# Refining a minibinder against a RuvC-like resolvase

The target is a RuvC-like resolvase, or possibly one domain of it, from an unclassified Caudoviricetes phage. Its binding site spans strands, loops and part of a helix.

Target sequence: MNLCQCKCRYLLAIDPGLATGLSMIDLINPDDPVVLWSKELSVEEFWEVSEHYISRNDIHVVIERFIITPETGKLTEAPWSLELIGHVKFLCWKYARVVDLQAPSQKDFASNEKLRAVNFWHVGGEGHANDSLRHAMIWIVEHNRKWTRKLLV

Starting minibinder, 94 residues: SRLREAFRRALEEALESANPERSLARELNRAKNELDEAEERRARRNGGSAASRRRRSSNKADRAYIKLLRAKSDGDSEEARRALDEYVEELFRL

Modelled complex:
Amino acid sequence: MNLCQCKCRYLLAIDPGLATGLSMIDLINPDDPVVLWSKELSVEEFWEVSEHYISRNDIHVVIERFIITPETGKLTEAPWSLELIGHVKFLCWKYARVVDLQAPSQKDFASNEKLRAVNFWHVGGEGHANDSLRHAMIWIVEHNRKWTRKLLV
Amino acid sequence: SRLREAFRRALEEALESANPERSLARELNRAKNELDEAEERRARRNGGSAASRRRRSSNKADRAYIKLLRAKSDGDSEEARRALDEYVEELFRL
Repeated sequence: MNLCQCKCRYLLAIDPGLATGLSMIDLINPDDPVVLWSKELSVEEFWEVSEHYISRNDIHVVIERFIITPETGKLTEAPWSLELIGHVKFLCWKYARVVDLQAPSQKDFASNEKLRAVNFWHVGGEGHANDSLRHAMIWIVEHNRKWTRKLLV
Repeated sequence: SRLREAFRRALEEALESANPERSLARELNRAKNELDEAEERRARRNGGSAASRRRRSSNKADRAYIKLLRAKSDGDSEEARRALDEYVEELFRL
């Protein structure tokens, strides 16, 4: 059942990179979002699964945008992040999915303490799945006032 | 232990709920988070390889969780019980 304005029951949050964080959140009750799973994927693994998820008609996508600065322009990994973001944007265009881009600095709000407080926590890995959960948290905060109060109280 | 048994019971209740996937995920997220936070405090005091062990156990737990969802979807009660047992064991290994 679609419970949001975009007919989306699910939120797919993506932290792109050589190790991509990917998280799926169930929004059937928008005041009580539940993480169904969180993963860290290699580039090949992400290529294999991304269209499967993005082609769904009940999913909203949020992904970290790449911000070009003098420092990021020097990063040897920058092309891979841009390529993955381009891939996601293409699929969202192809299937008419809504995609939101978030600046990397927005993750500062979604501290580890806040993630743990609402059980948006991935155990293990190198933190990429948790970074995707930060993007999910920011998106939900922007779209749900009641849930925001849980994080601040 | 009593904690393990209480957790197993919560998971069994989640499996019988109206939305098992969501209910299971909710209970799993809570338990994983609590166990990880407690272990992180211990690891900070002791140092060492706790993070590497946790990663391996988390991956095994994830695979058991997928088996559980698949068995539930297939209506295979025996495989569901085996997957649940495996999942609980892997979580408490973390």

The binder's second helix lies across two patches of the target. One combines acidic D26 and D32 with hydrophobic I28, V34 and L36, and the other includes R116, N119, W121 and V123. All structures and outcomes here are computed predictions, not assay results.

## Design 1: N19D/R30K/K32R/N59E

For binding the target, N19D/R30K/K32R/N59E is predicted to be beneficial. Binder loop residue N19 only grazes the target, whereas aspartate forms a salt bridge with target R9, despite the like charge of target D26 nearby. Binder positions 30 and 32 remain marginal, and 59 has no lasting contact. The salt bridge may explain the gain, but no replacement is tested alone. All four carry forward.

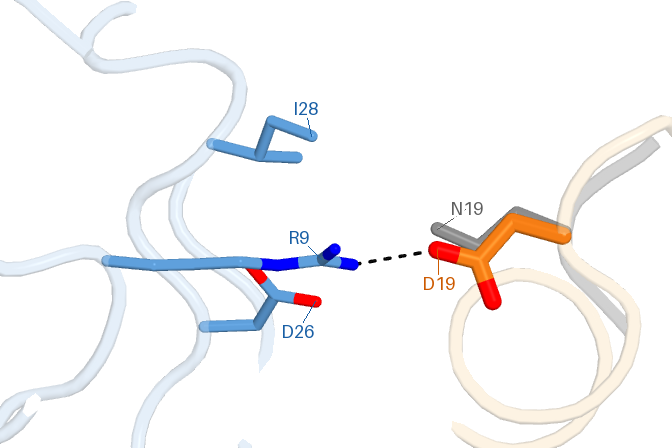
N19D beside target R9, D26 and I28, with the old side chain gray, the new one orange and target residues blue. Dashes in these pictures mark polar contacts in a single prediction; the discussion ignores those that don't recur across predictions.

## Design 2: Y87F

Following Y87F, the binder is expected to bind more strongly. The replacement removes a hydroxyl in helix 4, where neither ring steadily touches the target, so the contacts do not explain the gain. Y87F is kept.

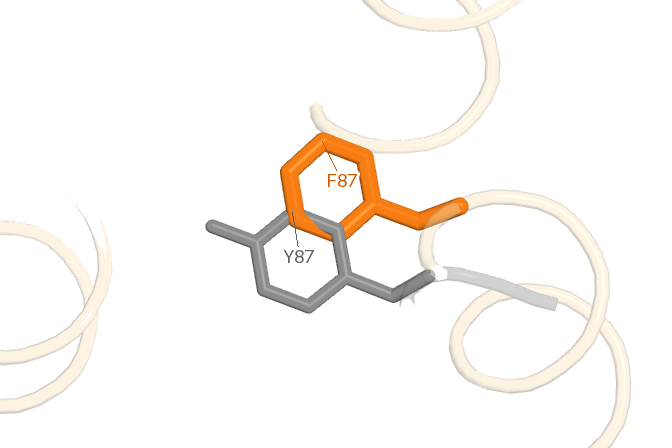
Y87F, with no target residue close enough to draw.

## Design 3: A31W/S52N/S58A/S77D

Consider A31W/S52N/S58A/S77D. Relative to the best design so far, predicted affinity is sharply lowered. These positions in helices 2 to 4 have no stable target contact before or after, yet the binder shifts. Binder E21 gains contacts, including with target W37 and R56, while binder R22, N29 and N33 lose hydrogen bonds to target D32, V35 and N119, respectively. The shift may be responsible, though its source is unclear. The set is dropped.

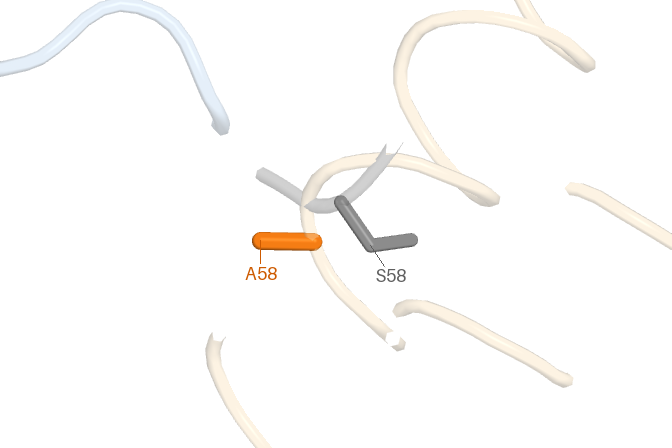
S58A, with the old binder laid onto the new pose and no target residue within drawing range.

## Design 4: R22Y

R22Y produces much weaker modelled binding. In helix 2, tyrosine preserves the arginine's packing against target D26, I28 and V34 and its hydrogen bond to the D32 backbone, and also reaches target N29. However, the salt bridge to target D32 disappears, as does one between binder E37 and target R116. Losing these without a new polar contact plausibly outweighs the extra packing. R22 stays.

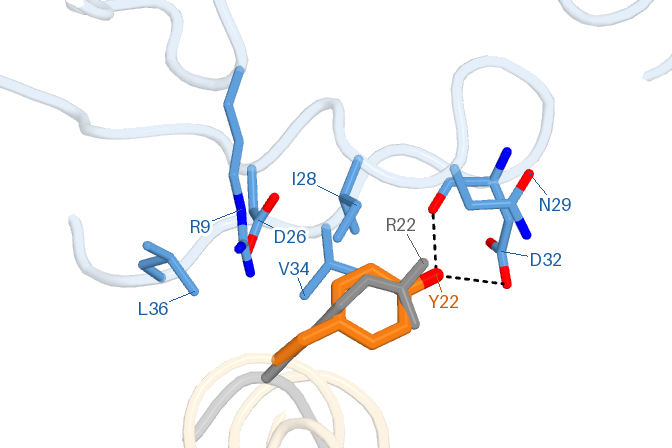
R22Y among target D26, I28, N29, D32 and V34.

## Design 5: D19W

For D19W, the prediction is a steep decline in affinity. A bulky, neutral ring cannot reproduce the aspartate's salt bridge with target R9. That is only a possible cause, since the variant cannot be placed reliably on the target. D19 is retained.

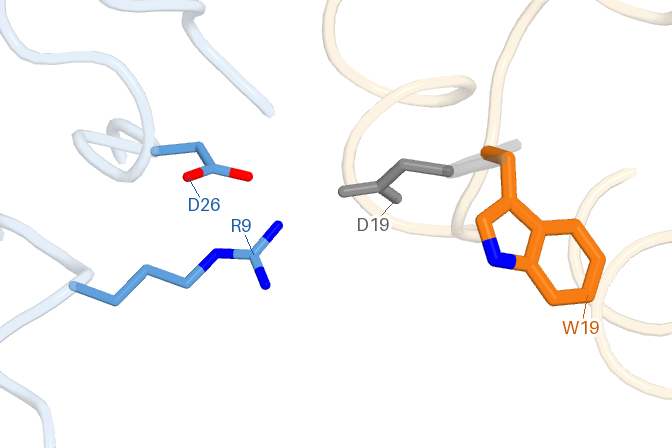
D19W laid onto the earlier design's pose, near target R9 and D26.

## Design 6: D36H/R56Y

With D36H/R56Y, computed association is disfavored relative to the best design so far. Binder D36, in helix 2, forms a salt bridge with target R116, hydrogen-bonds to W121 and rests against V123. Histidine keeps these neighbors but offers only a hydrogen bond to R116 and packing against the others. Binder E37 also loses its bridge to R116, while position 56 stays out of steady contact. Poorer charge pairing is a likely cause, and neither replacement is kept.

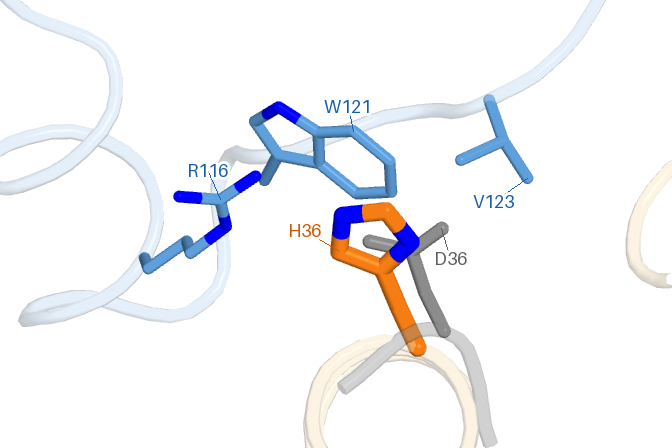
D36H beside target R116, W121 and V123.

## Design 7: L28R

As far as predicted binding goes, L28R is highly beneficial. The helix 2 leucine has no lasting target contact, but arginine hydrogen-bonds to the backbone of target V35 and L36. Its long side chain, tipped with hydrogen-bond donors, probably reaches exposed strand carbonyls: even hydrophobic residues offer polar partners through their backbone. L28R carries forward.

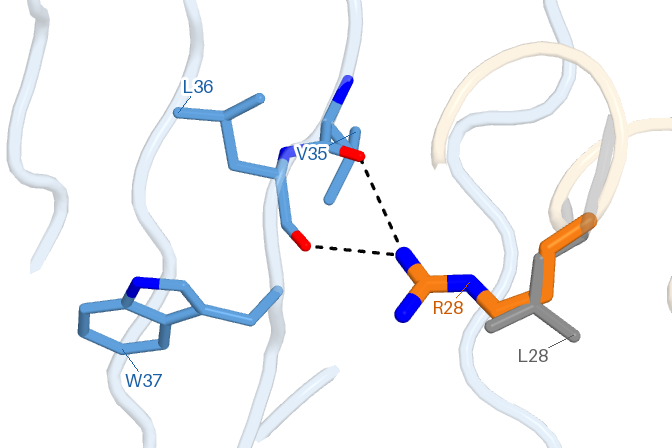
L28R beside target V35, L36 and W37.

## Design 8: R9A/R22Y

Following R9A/R22Y, the binder is predicted to bind about as strongly as before. Binder position 9, in helix 1, lies outside the interface. Y22 again gives up the salt bridge, but now adds hydrogen bonds to target N29 and the D32 side chain. These bonds, or support from binder R28, may explain why it fares better than in design 4, although R9A could contribute. Neither is adopted.

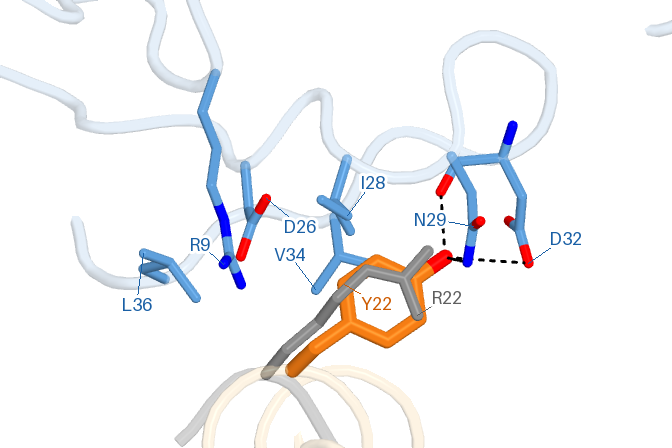
R22Y near target D26, I28, N29, D32 and V34.

## Design 9: R55A

With R55A, computed affinity is neither appreciably raised nor lowered. The helix 3 arginine has no steady target partner at this stage, and alanine merely brushes target G124, so there seems little to lose or gain. R55 remains.

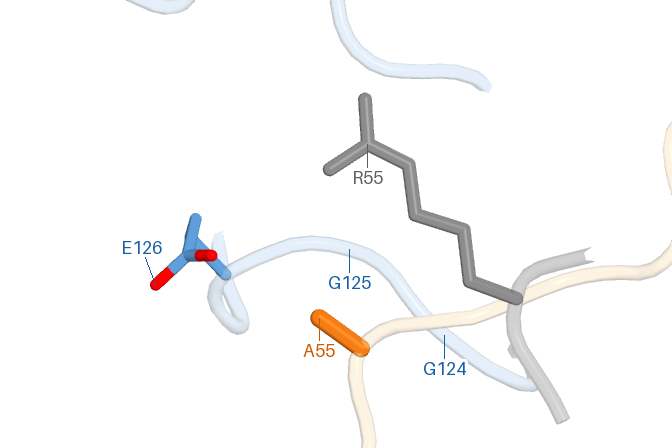
R55A near target G124, G125 and E126, with the old binder laid onto the new pose.

## Design 10: E37I

E37I leaves modelled binding essentially unaltered. Isoleucine keeps the helix 2 glutamate's packing against target R116 but loses its salt bridge. That bridge may be dispensable because binder D36 and E40 already pair with the same arginine. E37I is not kept.

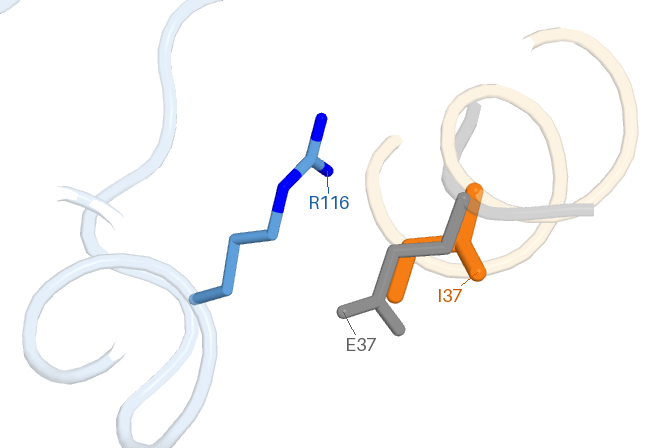
E37I beside target R116.

## Design 11: A25F/E37D/E40D/S58A

For A25F/E37D/E40D/S58A, predicted affinity falls far below that of the best design so far. No dependable bound arrangement emerges, so only the old contacts offer clues. Binder A25 sits against target L36, where phenylalanine may not fit. Shortening binder E37 and E40 could strain their salt bridges to target R116, while binder S58 only skims target V123. The effects cannot be separated, and the set is discarded.

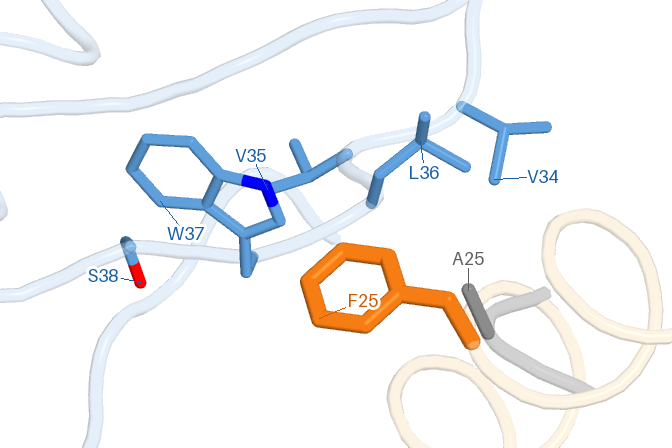
A25F laid onto the earlier design's pose, near target V34, V35, L36 and W37.

## Design 12: R22Y/R54M

For the binder carrying R22Y/R54M, expected association is on par with the best design so far. Y22 trades the salt bridge to target D32 for a hydrogen bond, which may again cushion the loss. In helix 3, methionine lies against target V123 as R54 does, and binder R32 now packs there too. Neither replacement carries forward.

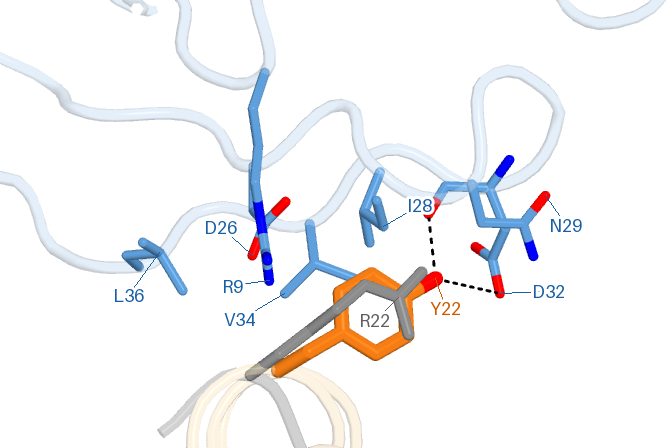
R22Y with target D26, I28, N29, D32 and V34.

## Design 13: R26Q

In terms of predicted binding, R26Q is neutral. Glutamine turns this helix 2 position's salt bridge with target D32 into a hydrogen bond and still leans on target V34. A polar contact seems sufficient here, even without charge. The binder keeps R26.

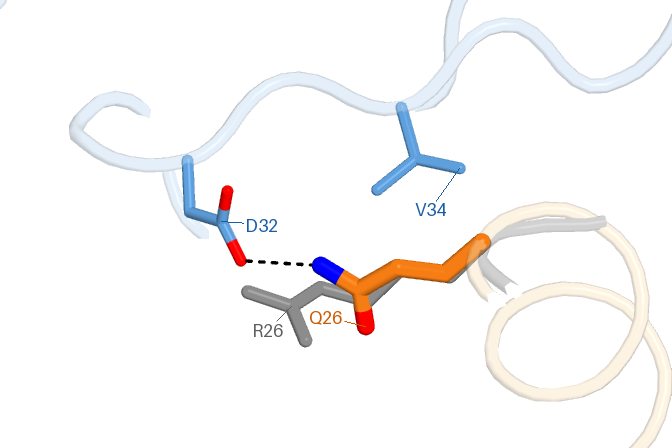
R26Q beside target D32 and V34.

## Design 14: G48I/S57I

Following G48I/S57I, the binder is modelled to bind more strongly. Neither loop position 48 nor helix 3 position 57 steadily contacts the target, before or after. Elsewhere, binder R32 settles against target V123 and the backbone of binder N33 hydrogen-bonds to target R116, although binder R54 approaches that arginine's like charge. The benefit is presumably indirect and cannot be assigned to either isoleucine. Both are kept.

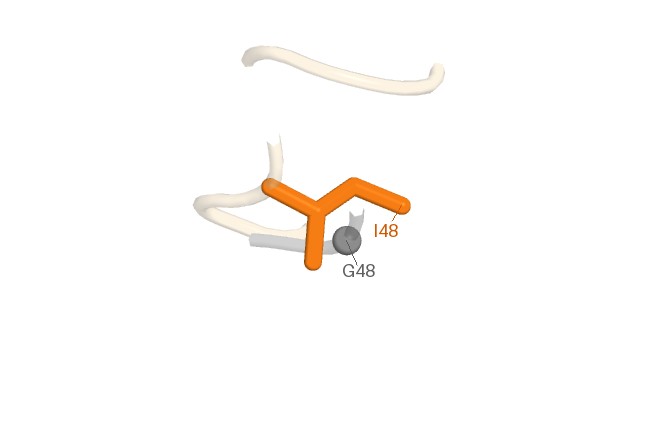
G48I, with no target residue near enough to show.

## Design 15: R28A/N33H

Consider R28A/N33H. Predicted affinity is greatly lowered. Alanine gives up the hydrogen bonds to the backbone of target V35 and L36. Further along helix 2, histidine retains packing on target R116 and a bond to its backbone, but loses asparagine's other bonds to R116 and N119 and its contact with W121. Both losses probably matter, and new polar contacts between binder R22 and target D26 do not compensate. The pair is dropped.

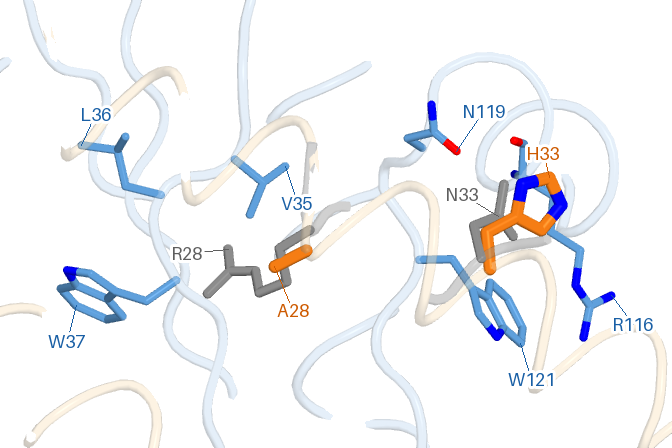
R28A/N33H with target V35, L36, R116, N119 and W121.

## Design 16: D19E/E21D/R26Y/D36G

D19E/E21D/R26Y/D36G produces far weaker computed binding. E19 preserves the bridge to target R9, but the shorter D21 scarcely reaches target L36. Y26 keeps target V34 while losing D32, and G36 gives up target R116, W121 and V123. Binder E37 gains a bridge to R116, apparently too little to offset these combined losses. None is kept.

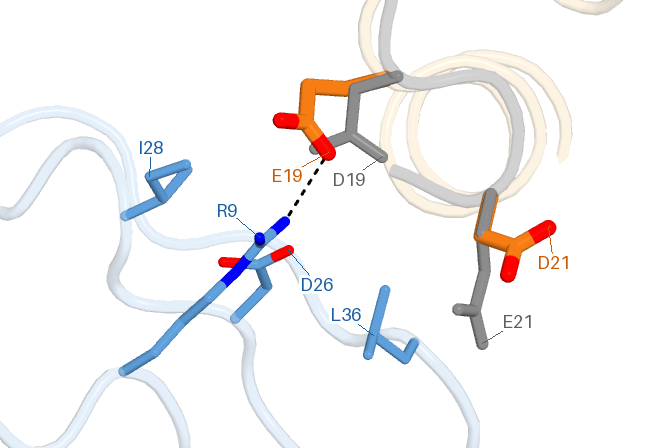
D19E/E21D near target R9, D26, I28 and L36.

## Design 17: E21M/D36N

For E21M/D36N, the prediction is a large decline in affinity. M21 only grazes target L36, against which E21 packs. N36 stays on target V123 but loses the R116 salt bridge and W121 hydrogen bond. Binder N33 and S58 also lose hydrogen bonds to the target. Every design removing binder D36 fares worse, suggesting that its carboxylate matters, though it is never replaced alone. The pair is discarded.

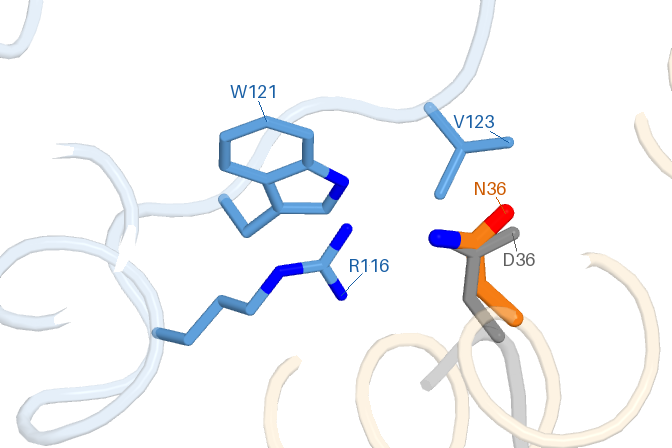
D36N beside target R116, W121 and V123.

## Design 18: R26W

With R26W, predicted association is on par with the best design so far. Like glutamine, tryptophan hydrogen-bonds to target D32 in place of the salt bridge and maintains packing against target V34. The position appears tolerant of bulk when those contacts survive. R26W is not adopted.

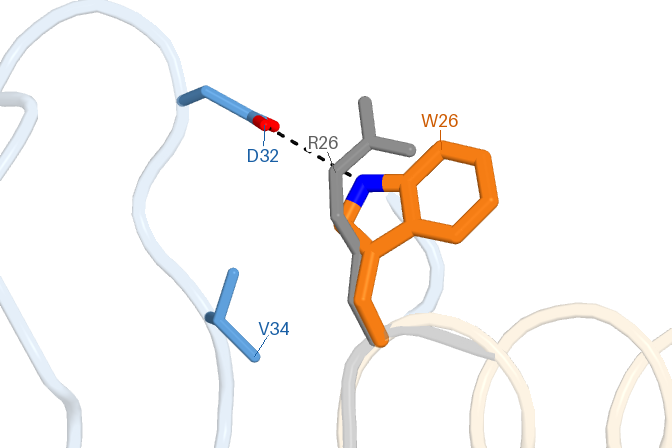
R26W beside target D32 and V34.

## What the predictions favor

The best overall is design 14, carrying N19D/L28R/R30K/K32R/G48I/S57I/N59E/Y87F. It is predicted to bind far more strongly than the start, with a confidently modelled interface.

Final sequence: SRLREAFRRALEEALESADPERSLARERNKARNELDEAEERRARRNGISAASRRRRISEKADRAYIKLLRAKSDGDSEEARRALDEFVEELFRL

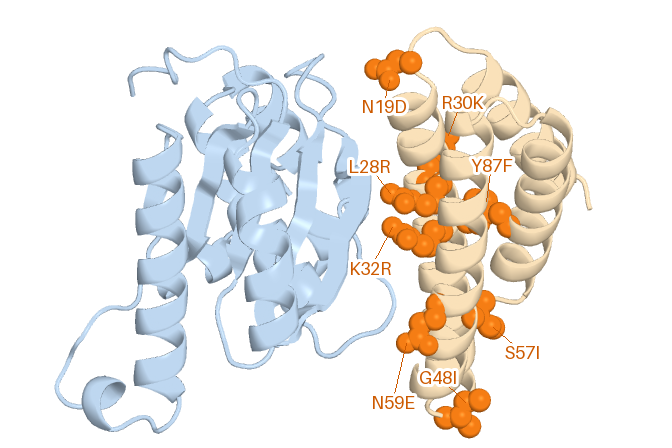
The final complex, with the target pale blue, the binder pale orange and side chains that differ from the start as orange spheres.

The predictions favor an interface carried by binder helix 2. Along the target's strands, they favor arginine at binder position 28 to reach the backbone of target V35 and L36, supported by binder N29. An acid at binder position 19 suits target R9. Arginine is the safer choice at 22, where tyrosine is tolerated only in some contexts, while 26 accepts varied side chains that bond to target D32 and cover V34.

Around target R116, the predictions favor asparagine at binder position 33 and aspartate at 36, with E40 supplying further charge pairing. The charge at 37 appears optional. From helix 3, binder R55 and S58 reach target E126 and V123, respectively.

They argue against tryptophan at binder position 19. Less certainly, because the evidence comes from combined replacements, they also argue against bulk at 25, loss of packing at 21, and removal of the polar contacts at 28, 33 and 36.